Designing a small helical binder for maltose O-acetyltransferase

The target is maltose O-acetyltransferase from bacteria, and the binder is a 94-residue miniprotein.

Target sequence: MKSLLVVFFSFRNYLFQEWIMYIPFFFVRKFFLKRVLGQMDVRCFVAMGVDIRNGKNISLGEGSVINKKVLLDGRGGQIQLGKNVDIAQEVNIWTLSHDPHDDYYADKGGDVFIEDYVWIASRATILPRVRLGRGCVIAAGSVVTKDVPPMTIVAGVPARKIGQRGSQLKYTFNYQPWFR

Starting binder: SELEKLRRAARWMLELARRRHRGEVKDEDYQKFQDEETVAAAEKYMEAGHPLGLLIAAIGFLVAISPRLSEEQVEAAAEALRKAFEEAYEEESQ

The target's site comprises W19, Y22, F26, F27, V28, K30, F31, F32, K34 and R35 in helices, and I23, P24, F25, W178 and F179 in loops. All structures and binding effects described here are computed predictions, not laboratory measurements. Each variant is built on and compared with the template, meaning the best design so far.

Problem. Binder F33, in helix 2, grazes target W178. Binder E43, in helix 3, lies against target F27 and forms a salt bridge with target K30. Is it true that F33W/E43I would leave binding unaffected?

Solution. No, predicted binding drops sharply, and the variant cannot be placed reliably on the target. Isoleucine cannot form the salt bridge, a plausible cause, though the bulkier tryptophan may contribute.

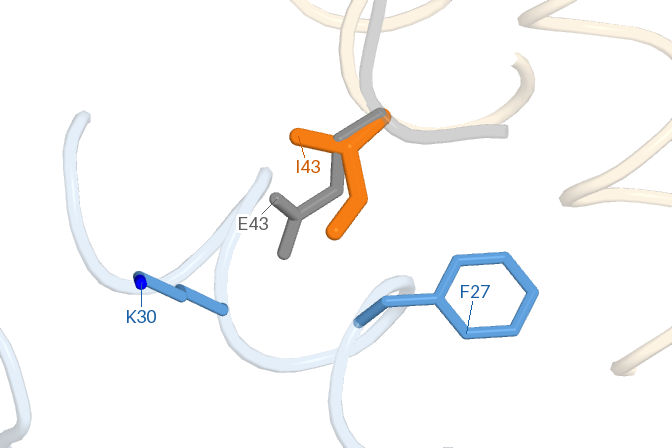
E43I beside target F27 and K30, with the old side chain gray, the new one orange and target residues blue. Each close-up shows one of several predicted models, with close polar atoms joined by dashes; the text counts only contacts that most of the models share.

Problem. Binder E43 pairs with target K30, while binder R68, in helix 4, brushes target E18 and W19. What is the verdict on E43K/R68K?

Solution. Strongly detrimental in the prediction, with no dependable docked structure. R68K preserves its charge, so the likelier culprit is E43K, which would set one lysine against another.

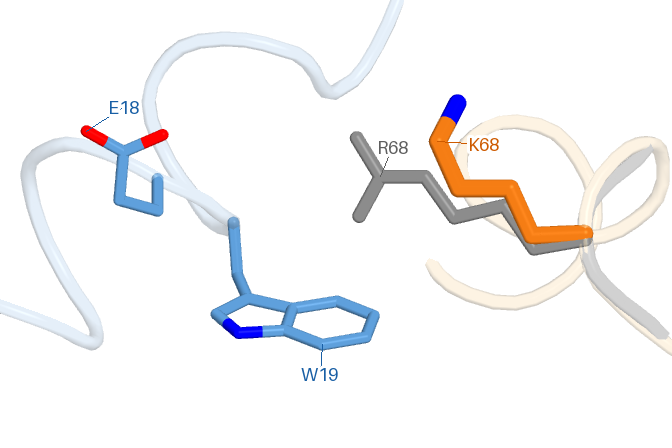
R68K near target E18 and W19, with the variant overlaid on the template's pose.

Problem. Binder M46, in helix 3, spans target F27, V28 and F31, and binder A57, in helix 4, just reaches target V28. Suppose M46I/A57Y were introduced. What would happen to binding?

Solution. It is predicted to weaken greatly, and no convincing complex emerges. Branched isoleucine may lack methionine's flexible reach, or tyrosine may be too large for the space.

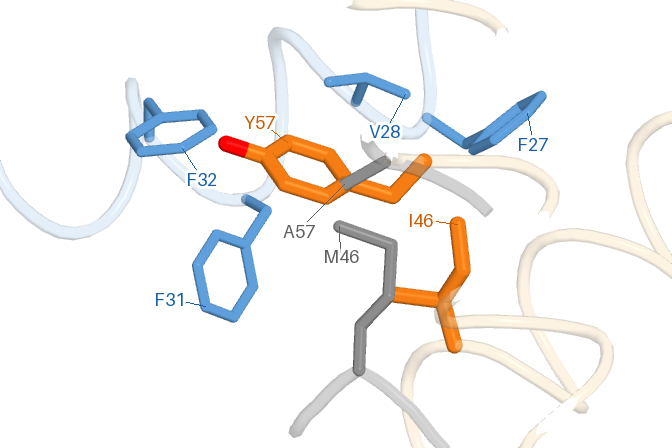
M46I/A57Y with target F27, V28, F31 and F32.

Problem. Binder E47, in helix 3, rests on target F31 and forms salt bridges with target K34 and R35. Binder R68 skims target E18 and W19. Is E47K/R68K a stronger binder than the template, or a weaker one?

Solution. A much weaker one, as modelled, with its placement uncertain. Reversing the charge at position 47 probably turns attraction to the target's basic side chains into repulsion.

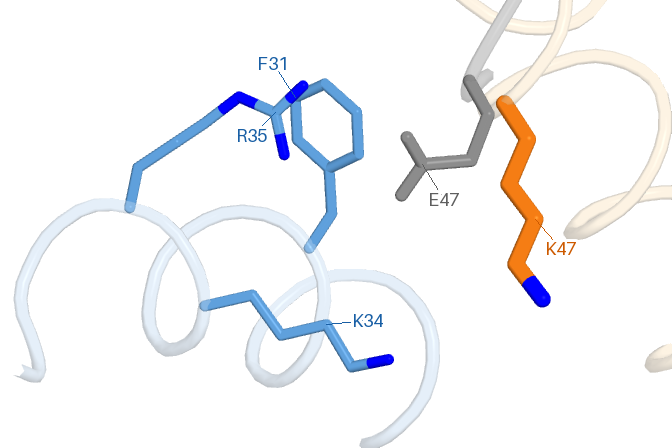
E47K with target F31, K34 and R35.

Problem. Binder F61, in helix 4, contacts target W19 and I23, and binder E47 pairs with target K34 and R35. Is binding worse or better with E47H/F61S?

Solution. Far worse by prediction, with no trustworthy binding mode. Mostly neutral histidine is a poor salt-bridge partner, and serine offers little nonpolar surface, so either could be responsible.

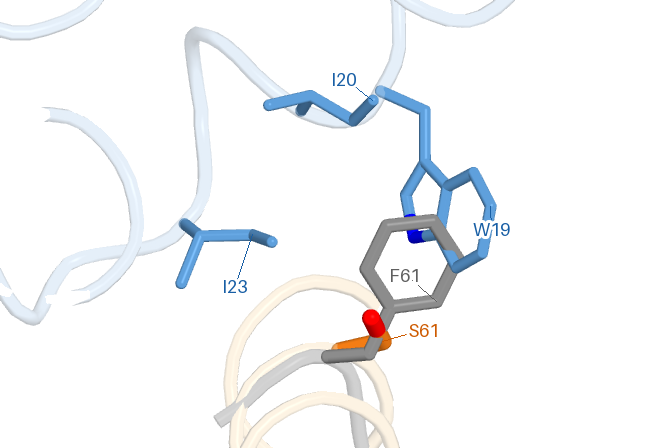
F61S with target W19, I20 and I23.

Problem. Binder L16, in helix 1, touches target F25 and F179. Binder Q34 and, faintly, F33 meet target W178, and binder M46 covers target F27, V28 and F31. Is L16I/F33N/Q34K/M46I a gain, a loss or neutral?

Solution. A large predicted loss, leaving the complex unresolved. M46I again accompanies a drop, which hints at disturbed hydrophobic packing, but its share cannot be separated from the others.

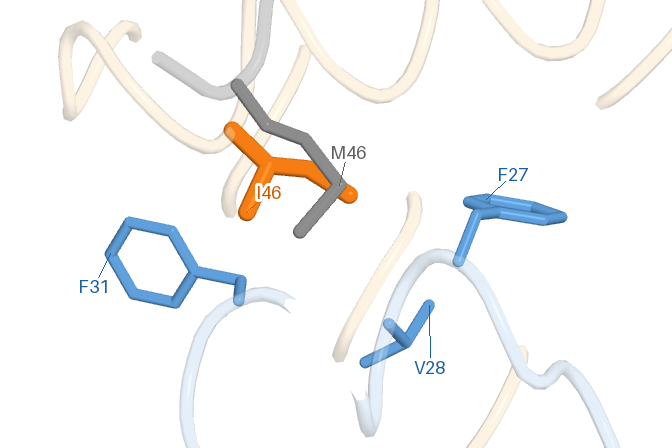
M46I with target F27, V28 and F31.

Problem. Binder Y30, in helix 2, leans on target F179, and binder G60, in helix 4, scarcely reaches target I23, P24 and F25. Is it true that Y30I/G60A would leave binding unaffected?

Solution. No, predicted binding rises greatly, and this variant becomes the template. Binder I30 contacts target W178 and F179, and binder A60 meets target F25. Binder W12 and R20 pick up target W178 and F179 respectively, while binder V63 loses target P24. Alanine's methyl group may fill a gap and steady the helix, though isoleucine could also help.

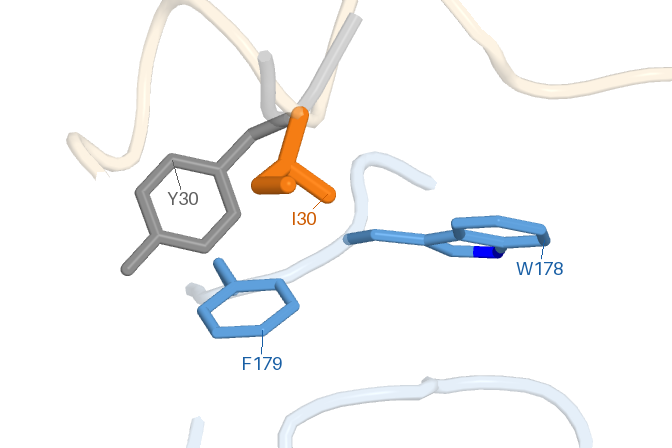
Y30I with target W178 and F179.

Problem. Binder W12, in helix 1, lies against target F25 and W178, and binder E43 engages target F27 and K30. What is the verdict on W12L/E43V?

Solution. Strongly detrimental to computed binding, with no reliable placement. Losing a broad aromatic ring, the salt bridge or both probably explains it.

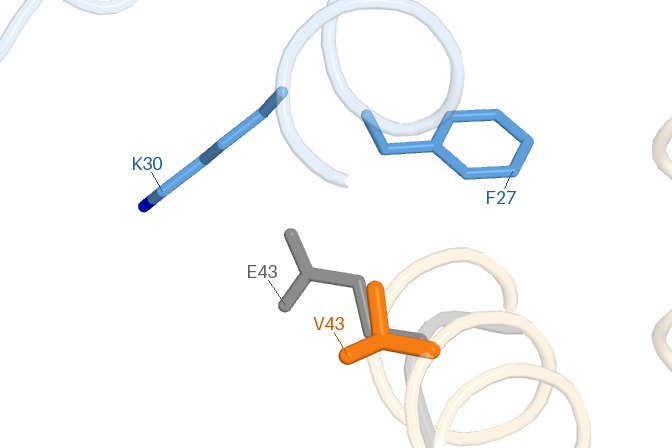
E43V with target F27 and K30.

Problem. Binder Q31, in helix 2, makes no lasting target contact, and binder A60 sits on target F25. Suppose Q31E/A60G were introduced. What would happen?

Solution. Binding is expected to weaken greatly. Binder E31 also lacks a steady partner, and glycine only brushes the target, although binder V63 regains target P24. This supports a role for alanine's methyl group, without excluding an effect of the added charge.

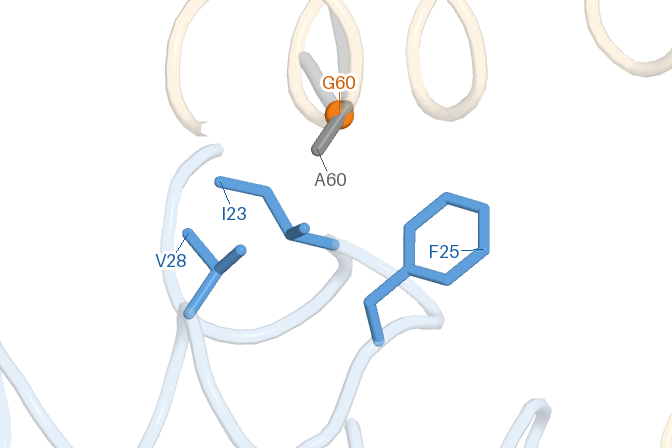
A60G with target I23, F25 and V28.

Problem. Binder E36, in helix 3, has no steady partner on the target, and binder A57 lightly touches target V28. Is E36P/A57I a stronger binder than the template, or a weaker one?

Solution. A stronger one by prediction, and both substitutions are carried forward. Binder I57 nestles against target V28, F31 and F32, although binder W12 loses target W178. Better filling of this hydrophobic patch is the likely reason. Binder P36 makes no steady contact but might stiffen the start of its helix.

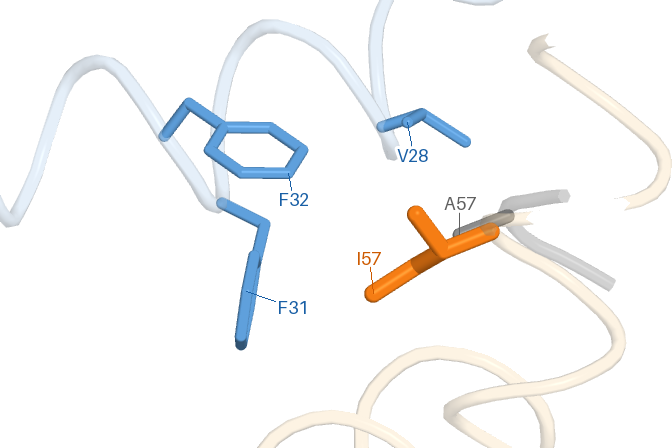
A57I with target V28, F31 and F32.

Problem. Binder F33 and A42 touch target W178 and F27 respectively. Binder M46 covers target F27, V28 and F31, and binder E47 engages target F31, K34 and R35. Is binding worse or better with F33V/A42I/M46F/E47W?

Solution. Much worse in the prediction, and no credible complex forms. Three bulkier side chains on helix 3 may crowd the interface, and tryptophan cannot keep glutamate's salt bridges.

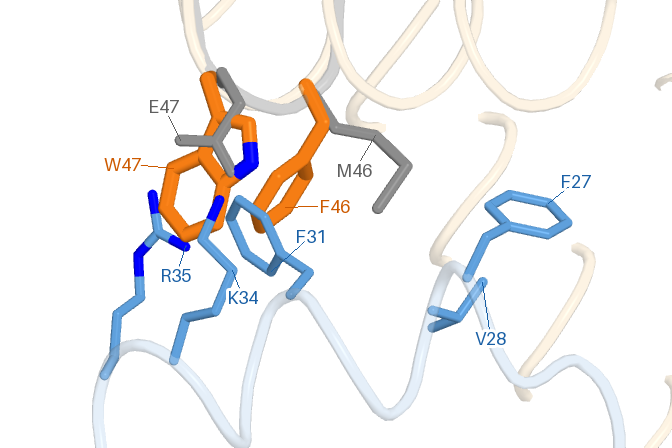
M46F/E47W overlaid on the template's pose, with target F27, V28, F31, K34 and R35.

Problem. Binder I30 touches target W178 and F179, and binder F33 touches target W178. Binder D27 (helix 2) and A58 (helix 4) have no lasting target contacts. Is D27P/I30Y/F33V/A58G a gain, a loss or neutral?

Solution. A predicted gain, giving a new template. The restored binder Y30 now reaches target P24 and F25 as well as F179, and binder V33 meets target F25. Binder P27 grazes target W178 and F179, while binder G58 has no steady partner. Helix 2 seems to settle differently around target F25, so the best residue at position 30 may depend on its neighbours.

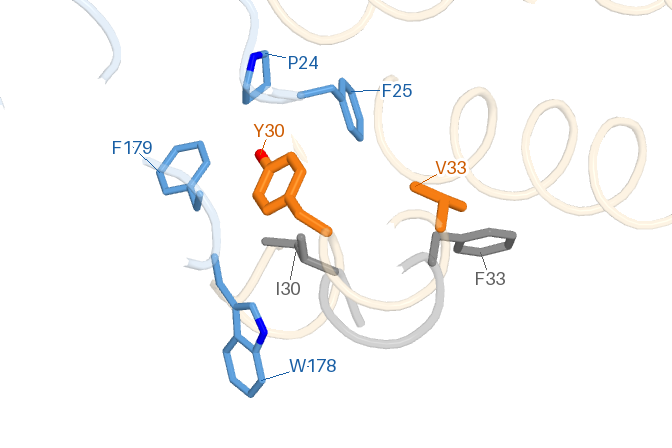
I30Y/F33V with target P24, F25, W178 and F179.

Problem. In helix 1, binder M13 contacts target F25 and F27, and binder L16 contacts target F25. Binder Q31 now touches target W178, and binder F61 touches target W19. Is it true that M13R/L16V/Q31D/F61Y would leave binding unaffected?

Solution. No, modelled binding drops. Binder R13 keeps methionine's partners, binder D31 hydrogen-bonds to target W178, and binder Y61 adds target I23. However, binder V16 and V33 lose target F25, binder I65 loses target W19, and binder E47 loses its bridge to target K34. These losses apparently outweigh the additions.

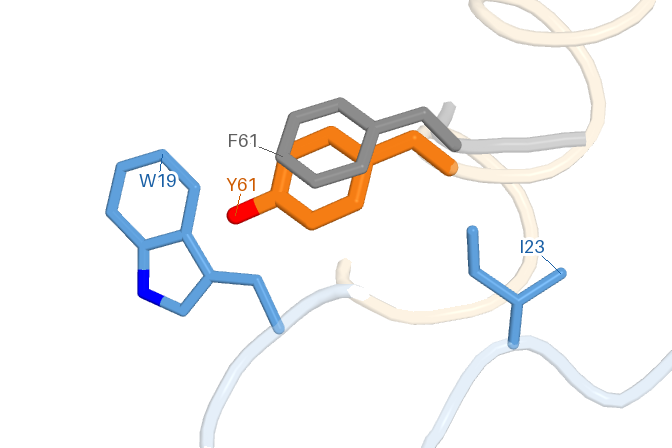
F61Y with target W19 and I23.

Problem. Binder Y30, V33, A60 and V63 surround target F25. The tyrosine also touches target P24 and F179, and the alanine target V28. What is the verdict on Y30V/V33Y/A60L/V63W?

Solution. Strongly detrimental, as computed. Binder L60 and W63 keep target F25 and reach target F27 and P24 respectively, but binder V30 loses target P24 and binder Y33 has no steady contact. Despite gains at binder Q34 and E43, binder L16, I56 and A64 lose packing. The larger helix 4 residues may prop the surfaces apart.

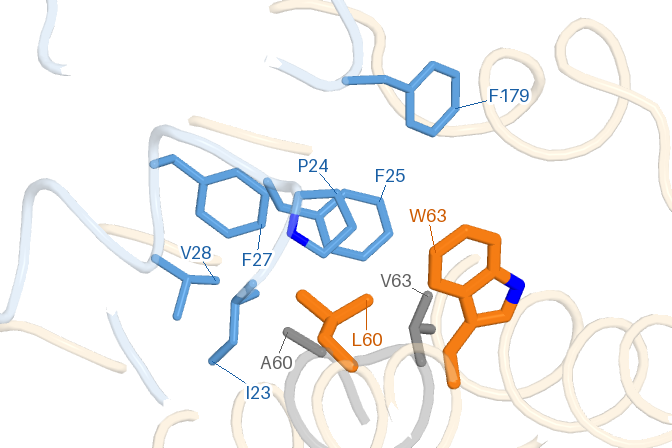
A60L/V63W with target I23, P24, F25, F27, V28 and F179.

Problem. Binder M13 lies across target F25 and F27, and binder F61 rests on target W19. Suppose M13L/F61I were introduced. What would happen?

Solution. Binding is predicted to weaken. Binder L13 retains only target F25, and binder I61 shifts to target I20. Binder E43 gains packing against target F27, but binder I56, A60 and R68 lose target F27, F25 and W19 respectively. Both replacements are hydrophobic, so shape probably matters here too.

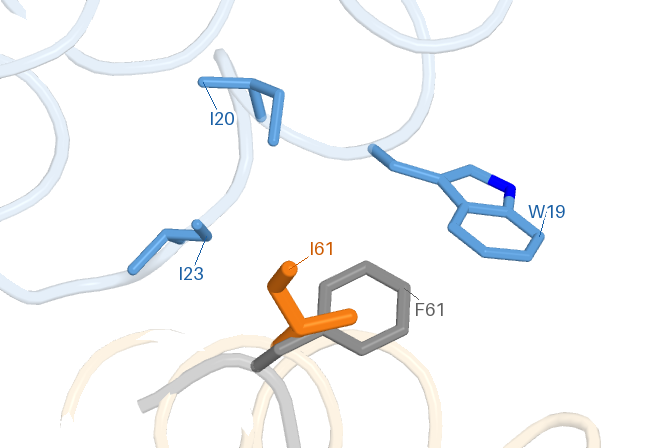
F61I with target W19, I20 and I23.

Problem. Binder V39, in helix 3, touches target F27, and binder I57 touches target F31 and F32. Is V39M/I57E a stronger binder than the template, or a weaker one?

Solution. A far weaker one by prediction. Binder M39 keeps target F27, while binder E57 retains only target F31. Burying a charge among aromatic rings is the likely cost, though the longer methionine may contribute.

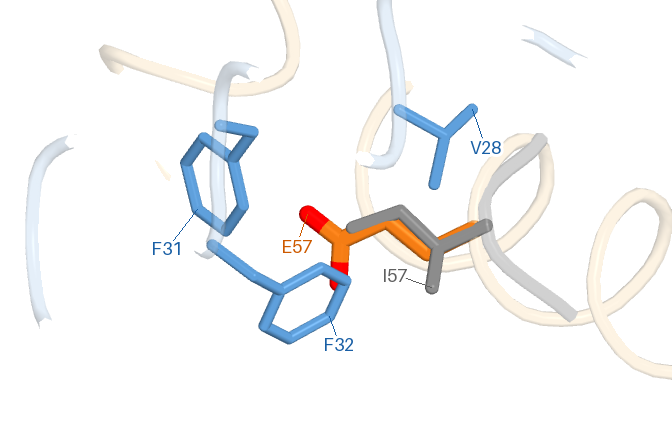
I57E with target V28, F31 and F32.

The best design overall carries D27P/F33V/E36P/A57I/A58G/G60A relative to the start. Its predicted binding is far better, and its interface is modelled with confidence.

Final binder: SELEKLRRAARWMLELARRRHRGEVKPEDYQKVQDPETVAAAEKYMEAGHPLGLLIIGIAFLVAISPRLSEEQVEAAAEALRKAFEEAYEEESQ

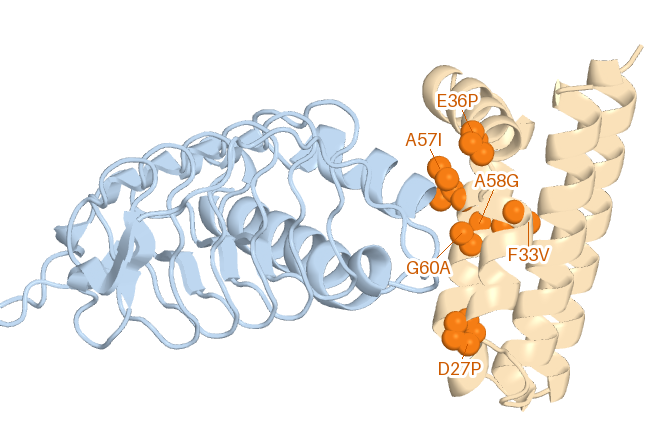
The final complex, with the target pale blue, the binder pale orange and side chains that differ from the start as orange spheres.

The predictions favor a closely fitted hydrophobic face with an acidic edge. Binder M13, L16, Y30, V33, A60 and V63 enclose target F25, with small alanine preferred at position 60. Binder V39, A42, M46 and I56 cover target F27, while flexible M46 and medium-sized, nonpolar I57 meet target F31. Aromatic binder F61, with I65 and R68, holds target W19. Binder E43 and E47 supply negative charge opposite target K30, K34 and R35.

Because the substitutions come in groups, preferences at single positions remain inferences. On the binder, the predictions argue against removing or reversing those acidic charges, replacing M46 or F61, putting glutamate or tyrosine at position 57, and using glycine or a bulky residue at position 60.